Biochemist: How does a nanobody grip a site that mixes exposed aromatic rings, charged side chains and bare backbone? The target is a DUF3024 domain-containing protein from Gammaproteobacteria, and both chains are numbered sequentially.

Target: MSFEGFMAISEFEVFKVEKAAKQFCLNKNNPFPPEQLYIDYRMEDQTLYFLEVRPKWDDPTLKTEFPVAKFIYIKKDKVWKLYWPRQNSKWQQYAPDGINQHLEPLFKIVSEDLKGCFWG

Starting nanobody: QVQLQESGGGLVQAGGSLRLSCAASGSLFDFVASGWYRQAPGKEREFVAAILVTGTTNYADSVKGRFTISRDNAKNTVYLQMNSLKPEDTAVYYCAVKKHIFGKWKYWGQGTQVTVSS

Predicted starting complex, target first:
């Protein structure tokens, strides 16, 4: 009986993902004061999101989030797939180099944004 | 998508004032920043002023204290109040918006001419 397709991302692997994501956000926010406008992450199951957090335009005591990037872990293949936000709330898989066993190369793609997919 | 239309340019004597407007046909609320650039003949386009959704403003040194950027969210419009105008301010002024703070200014208006006579 093979469990390759059922392997859940472990608590230790989630911890490593969140540590890397937190560092990415820290680096992005560091030269820029992150009071009301900053980059953040959210980890939900096997999906990592990067978001830009802003004050809500009609009530600045509230926050709104704008999507930057999404990374989905594929347990069977042990890879991450990178997605960028299209208009109409649709996510599109990044090509041609948007699949990697490791997050760091994908984070570099997001940071450099050579195609203008993630930061507009 | 957003389309931007500048208005309010014209001819003014040195020391005078003008107010530029930038009306958006789409929602400005999806964009983190709105700004103004200008380009004089034979020169590169240069930054003038920007306003973030936080209300924070930023100005080129050459215009600080004379120009004020503001935004009217209800009218989906960005303004540039230009006081104490100098001949060196003569240029085509362009409105622009930026989607994310670390992105590029991607959406531009057609520009409006400002001419300051001595």
């Amino acid at each position: 009986m093979s469990f390759e397709g059922f392997m859940a991302i472990s608590e230790f692997e989630v911890f490593k993902v969140e540590k890397a994501a937190k560092q990415f956000c820290l680096n992005k926010n560091n030269p820029f004061p992150p009071e009301q406008l900053y980059i953040d992450y959210r980890m939900e199951d096997q999906t990592l999101y990067f978001l830009e957090v802003r004050p809500k335009w009609d009530d600045p005591t509230l926050k709104t989030e704008f999507p930057v990037a999404k990374f989905i872990y594929i347990k069977k293949d042990k890879v991450w797939k990178l997605y960028w936000p299209r208009q109409n709330s649709k996510w599109q898989q990044y090509a041609p180099d948007g699949i990697n066993q490791h997050l760091e190369p994908l984070f570099k793609i997001v940071s450099e944004d050579l195609k203008g997919c993630f930061w507009g | 998508q957003v389309q931007l239309q500048e208005s309010g340019g014209g001819l003014v004597q040195a020391g005078g004032s003008l107010r530029l407007s930038c009306a958006a046909s789409g929602s400005l609320f999806d964009f983190v920043a709105s700004g103004w650039y200008r380009q004089a003949p034979g020169k590169e386009r240069e930054f003038v002023a920007a306003i973030l959704v936080t209300g924070t403003t930023n100005y080129a040194d050459s215009v600080k204290g004379r120009f004020t950027i503001s935004r009217d969210n209800a009218k989906n419009t960005v303004y540039l109040q230009m006081n104490s105008l100098k001949p060196e301010d003569t240029a085509v002024y362009y409105c622009a918006v930026k989607k994310h703070i670390f992105g590029k200014w991607k959406y531009w208006g057609q520009g409006t001419q400002v001419t300051v006579s001595s």

Structural biologist: It has to cover the greasy surfaces while giving buried polar groups a partner. The structures are computed, and every change in binding is a prediction rather than a measurement.

Biochemist: What does the first step, S34A+I101Y, do to the nanobody?

Structural biologist: It is predicted to weaken binding. In CDR3, Ile101 lies against the target's Phe32, Leu37 and Glu52, while Ser34 in CDR1 has no steady contact. Tyrosine may fit poorly there, but the variant cannot be placed reliably.

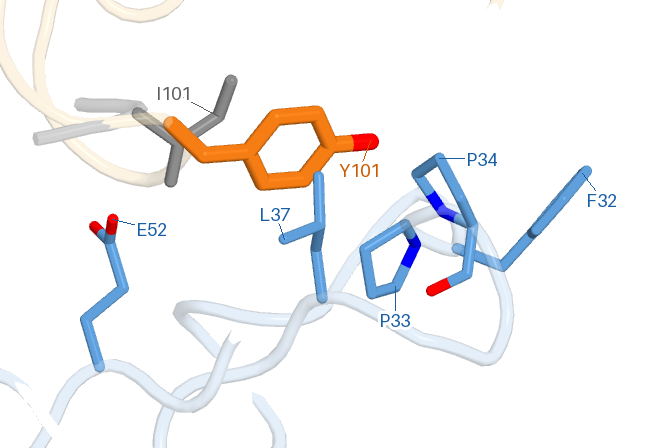
I101Y beside target Phe32, Leu37 and Glu52, with the old side chain gray, the new one orange and target residues blue. In every panel, a dashed line is a polar contact in that particular model; a bond that most other predictions lack is treated as absent in the text.

Biochemist: And V32A+G103I?

Structural biologist: Computed binding goes down sharply, and the binding mode becomes uncertain. Val32 in CDR1 covers target Leu37 and Arg54, and Gly103 in CDR3 grazes target Trp119. Lost hydrophobic cover or a crowded loop could each be responsible.

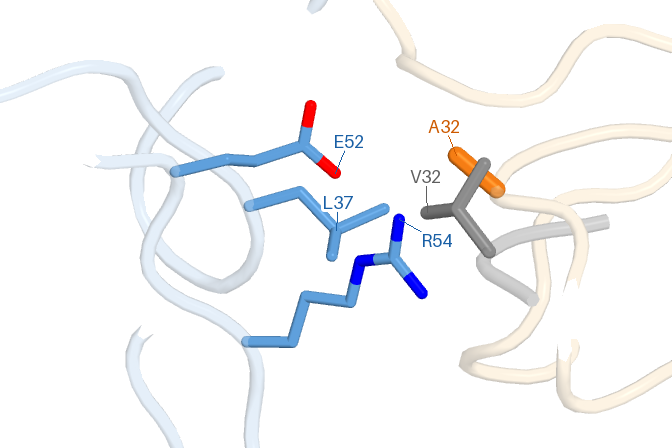
V32A with target Leu37, Glu52 and Arg54.

Biochemist: What about F29W+T54R?

Structural biologist: That scores far below the start, with no dependable model of the complex. Phe29 in CDR1 rests on target Trp57, and Thr54 in CDR2 nestles among target Gln36, Leu37 and Pro55. Both replacements add bulk, which may not fit.

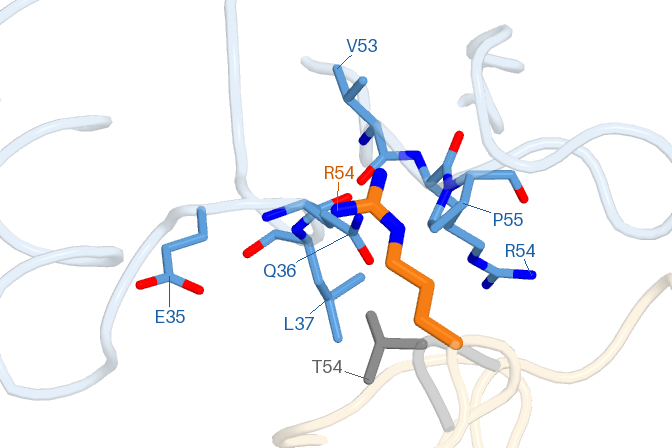
T54R, laid onto the earlier design's pose, with target Gln36, Leu37 and Pro55.

Biochemist: How does D30E+F31K fare?

Structural biologist: It is a poorer predicted binder. In CDR1, Asp30 makes a backbone hydrogen bond to target Arg54, which Phe31 only brushes. Lysine might be repelled by that arginine, though the variant's placement is too doubtful to tell.

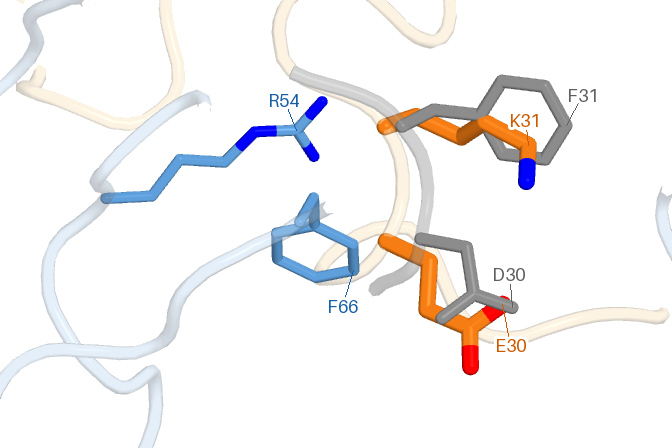
D30E+F31K with target Arg54 and Phe66.

Biochemist: And K99R+F102Y, both in CDR3?

Structural biologist: Computed binding hardly moves. Arg99 keeps lysine's backbone hydrogen bond to target Arg54 but loses contact with Gly120. Tyr102 retains phenylalanine's contacts with target Lys28, Ile39 and Trp119, and adds a hydrogen bond to the Lys28 backbone, for no net gain.

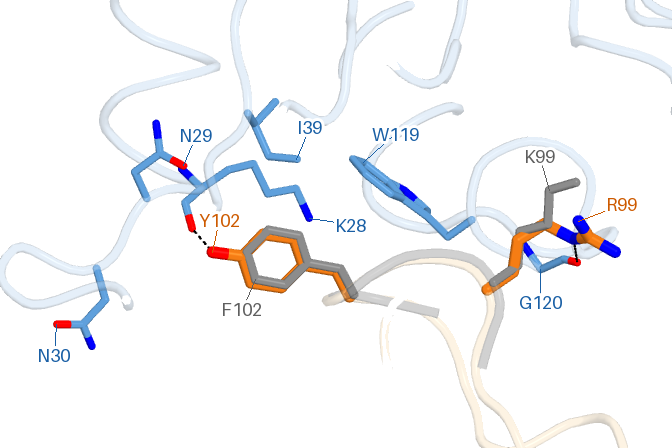
K99R+F102Y with target Lys28, Ile39, Trp119 and Gly120.

Biochemist: What happens with F31Y+S34A?

Structural biologist: It scores level with the start. Tyr31 skims target Arg54 as phenylalanine does, and position 34 still has no steady partner. That suggests tyrosine at 101 is the costly part of the first step.

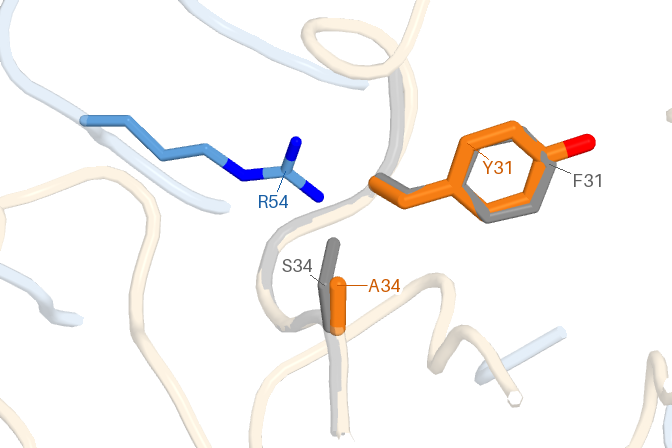
F31Y+S34A with target Arg54.

Biochemist: And F31Y+G103F?

Structural biologist: It is predicted to bind far worse, and cannot be positioned with confidence. Since Tyr31 is tolerated in the previous step, suspicion falls on Phe103. Glycine, at the edge of target Trp119, may permit a loop shape that larger residues disrupt.

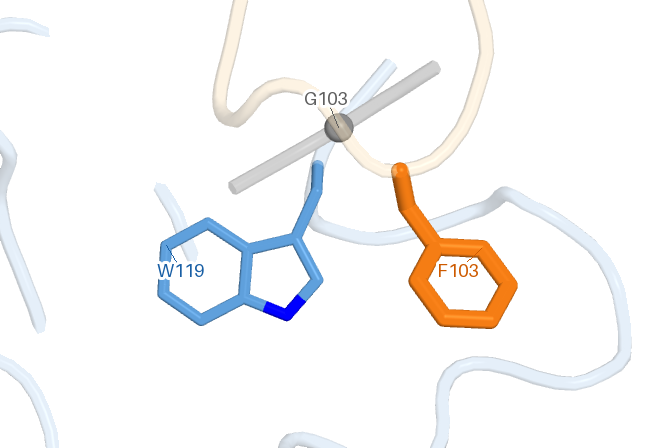
G103F, laid onto the earlier design's pose, with target Trp119.

Biochemist: What does F29S+H100G do?

Structural biologist: Computed binding goes down a long way, leaving no trustworthy pose. His100 in CDR3 hydrogen-bonds to target Glu52 and the Pro67 backbone, and leans on Phe66 and Trp119. Glycine gives up that side chain, while Ser29 removes a ring from target Trp57.

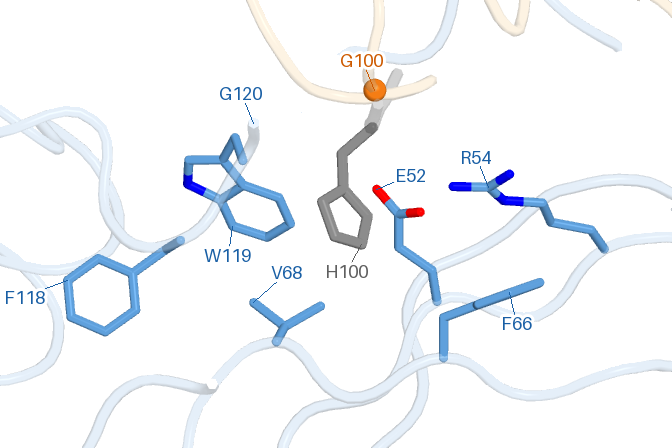
H100G with target Glu52, Phe66 and Trp119.

Biochemist: How about H100R+Y107R?

Structural biologist: This is predicted to strengthen binding, and becomes the best design so far. Arg100 trades histidine's hydrogen bonds for a backbone pairing with target Trp119. It still touches target Glu52 and Phe66, though it approaches the like charge of Arg54. Arg107 in CDR3 loses tyrosine's faint contact with target Gln87. The binder's Phe29 takes over Asp30's backbone bond, and Ile101 gains target Tyr38. Neither replacement can be credited alone.

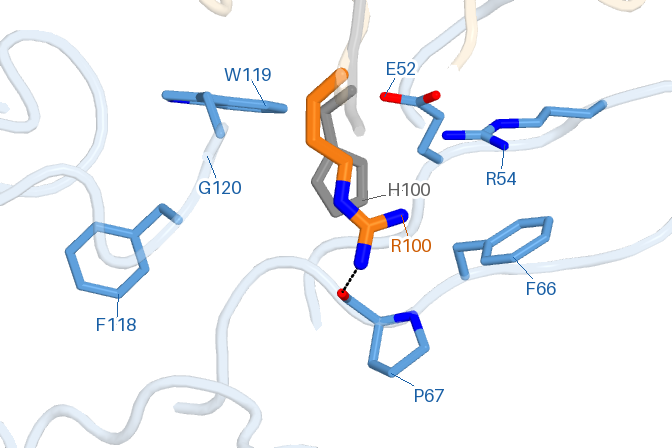
H100R with target Glu52, Arg54, Phe66 and Trp119.

Biochemist: From there, K99R+R100K?

Structural biologist: It is a better predicted binder, and both replacements carry forward. Lys100 keeps the pairing with target Trp119, loses the Phe66 contact and the close approach to Arg54, and hydrogen-bonds to the Pro67 and Phe118 backbones. Its compact ammonium group plausibly suits those carbonyls. Arg99 preserves lysine's contacts, and the binder's Asp30 regains its bond.

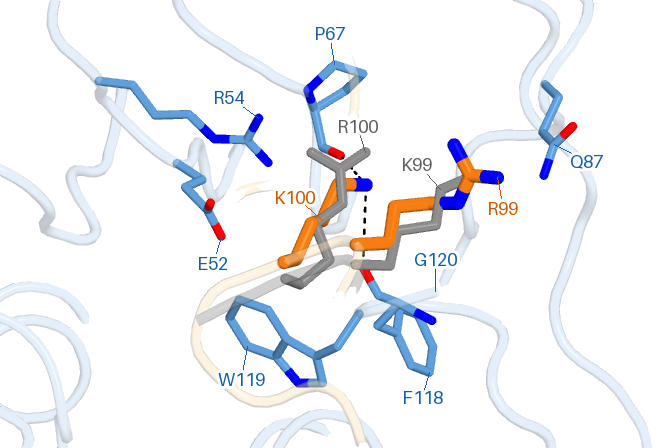
K99R+R100K with target Arg54, Pro67, Phe118 and Trp119.

Biochemist: And L52M+K100H?

Structural biologist: It scores below the best design so far. His100 hydrogen-bonds to target Glu52 but lacks lysine's bonds to Pro67, Phe118 and Trp119. In CDR2, Leu52 touches target Phe32, whereas methionine only grazes Leu37. Either loss could matter.

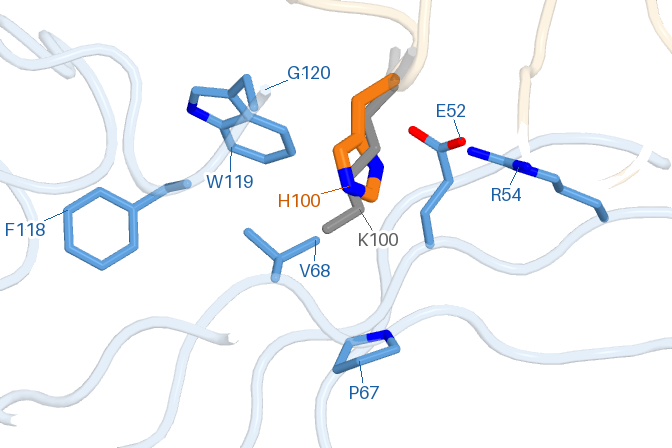
K100H with target Glu52, Pro67, Phe118 and Trp119.

Biochemist: What about L52V+I101Y?

Structural biologist: It is predicted to bind worse. Both positions let go of target Phe32. Val52 only brushes target Leu37, and Tyr101 shifts toward Pro33 and Pro34, keeping its backbone bond to Glu52. The binder's Lys100 also loses its bond to target Phe118.

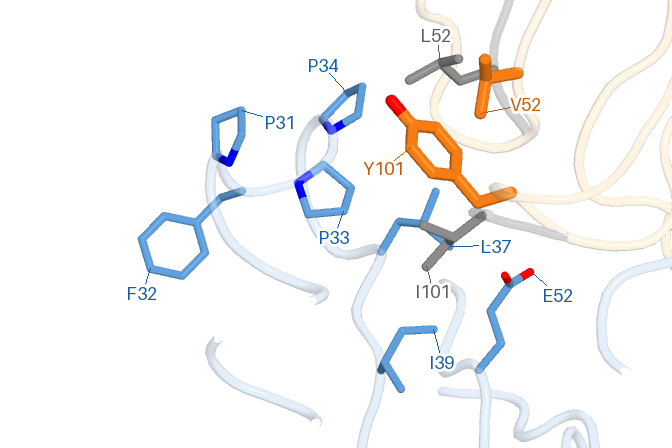
L52V+I101Y with target Phe32, Pro33, Pro34 and Leu37.

Biochemist: And F29S+I101L?

Structural biologist: Computed binding is essentially unchanged. Ser29 still meets target Trp57, so the ring seems dispensable, which points to Gly100 in the earlier pairing. Leu101 loses target Phe32 and Tyr38 but keeps Leu37 and the backbone bond to Glu52.

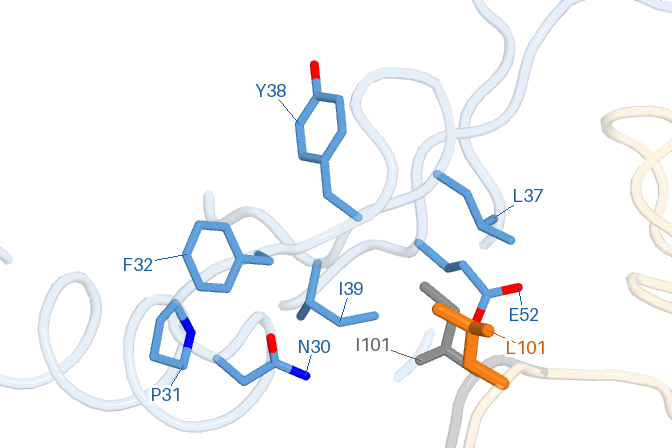
I101L with target Phe32, Leu37, Tyr38 and Glu52.

Biochemist: What comes of L52E+R99T?

Structural biologist: It is a far poorer predicted binder, with no reliable placement. Glutamate puts a charge where leucine meets target Phe32. Threonine shortens and neutralizes Arg99, which lies by target Arg54 and Gly120. Their effects cannot be separated.

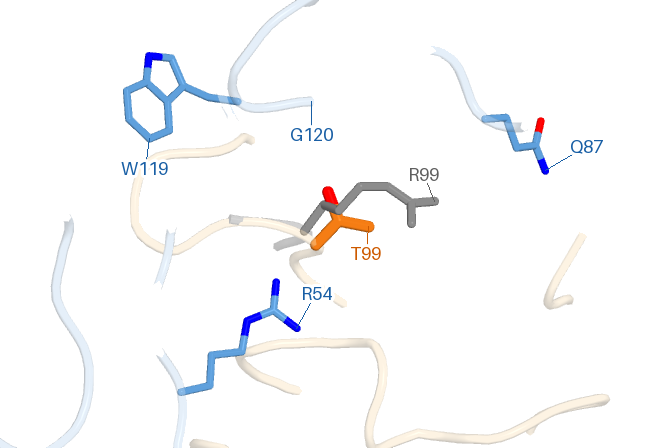
R99T with target Arg54 and Gly120.

Biochemist: And K100R+G103F?

Structural biologist: It scores far below the best design so far, and its pose is unresolved. It gives up lysine's hold on the target backbone and, like the other large replacements at 103, may distort the loop beside target Trp119.

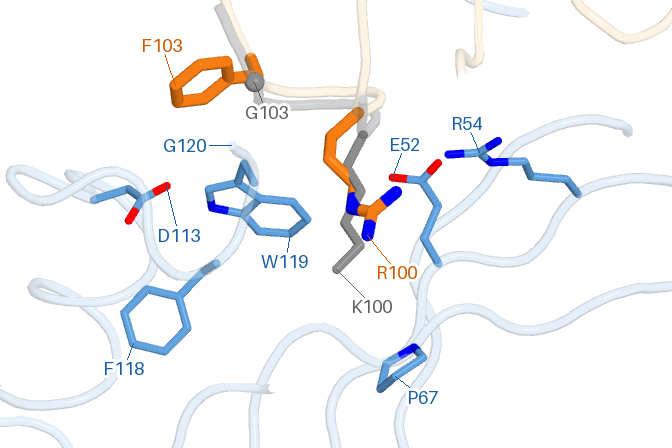
K100R+G103F with target Pro67, Phe118 and Trp119.

Biochemist: How does F29S+L52Y do?

Structural biologist: Computed binding goes up, making this the best design so far. Ser29 stays against target Trp57, and Tyr52 takes leucine's place on target Phe32, now joined by the binder's Thr54 and Thr56. Fuller cover of that ring is a plausible cause, though tyrosine is never tried alone.

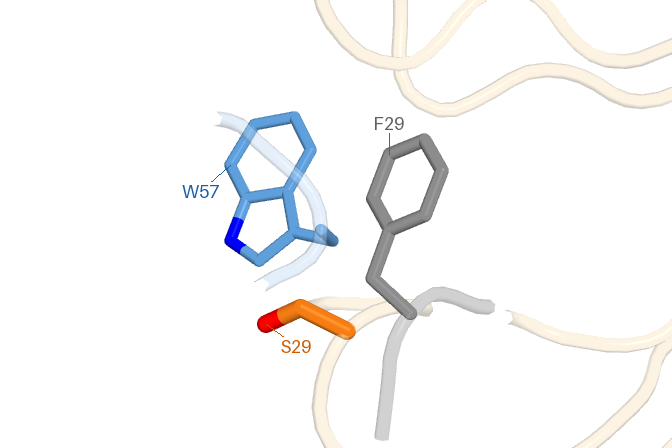
F29S with target Trp57.

Biochemist: And S34A+K100R?

Structural biologist: That is predicted to weaken binding greatly. Position 34 still makes no steady contact. Arg100 loses lysine's bonds to target Pro67, Phe118 and Trp119 and approaches Arg54, while CDR2 comes away from target Phe32. Arginine is part of an earlier gain over histidine, so it may simply fit less well than lysine.

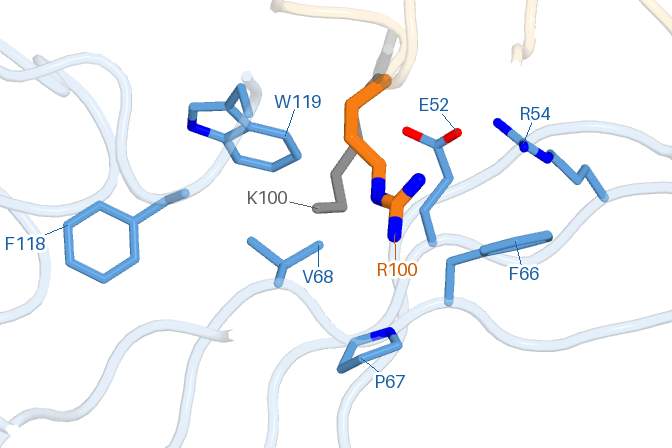
K100R with target Arg54, Pro67, Phe118 and Trp119.

Biochemist: Which design comes out best overall?

Structural biologist: The one carrying F29S+L52Y+K99R+H100K+Y107R. It is predicted to bind far better than the start, with a confidently modelled interface.

Final nanobody: QVQLQESGGGLVQAGGSLRLSCAASGSLSDFVASGWYRQAPGKEREFVAAIYVTGTTNYADSVKGRFTISRDNAKNTVYLQMNSLKPEDTAVYYCAVKRKIFGKWKRWGQGTQVTVSS

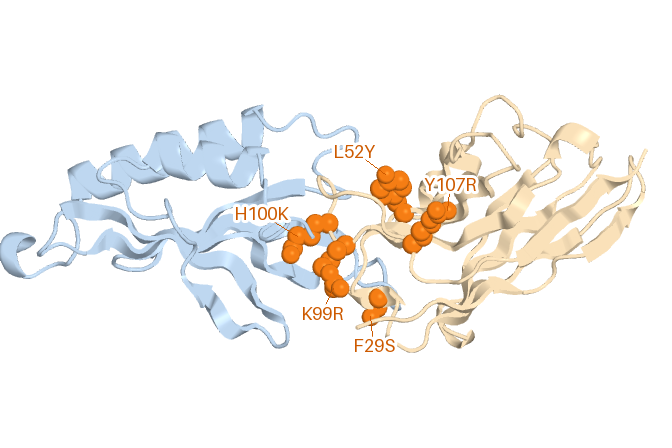
The final complex, with the target pale blue, the binder pale orange and side chains that differ from the start as orange spheres.

Biochemist: So what does this target want from a binder?

Structural biologist: The predictions favor a CDR3 that combines backbone hydrogen bonds with hydrophobic contact. That means lysine at 100 for the target's Pro67, Phe118 and Trp119 backbones, isoleucine or leucine at 101 against Leu37 and Glu52, and an aromatic ring at 102 beside Lys28, Ile39 and Trp119. Either lysine or arginine serves at 99.

In CDR2, they favor Tyr52, Thr54 and Thr56 around target Phe32. In CDR1, the binder's Asp30 and Val32 meet target Arg54, and a small residue at 29 suffices beside target Trp57.

They disfavor bulk at 103, tyrosine at 101, and exchanging Lys100 for arginine or histidine. Charge at 52 or 54 and smaller residues at 32, 99 or 100 also look risky. All these replacements come in pairs, so each individual preference remains an inference.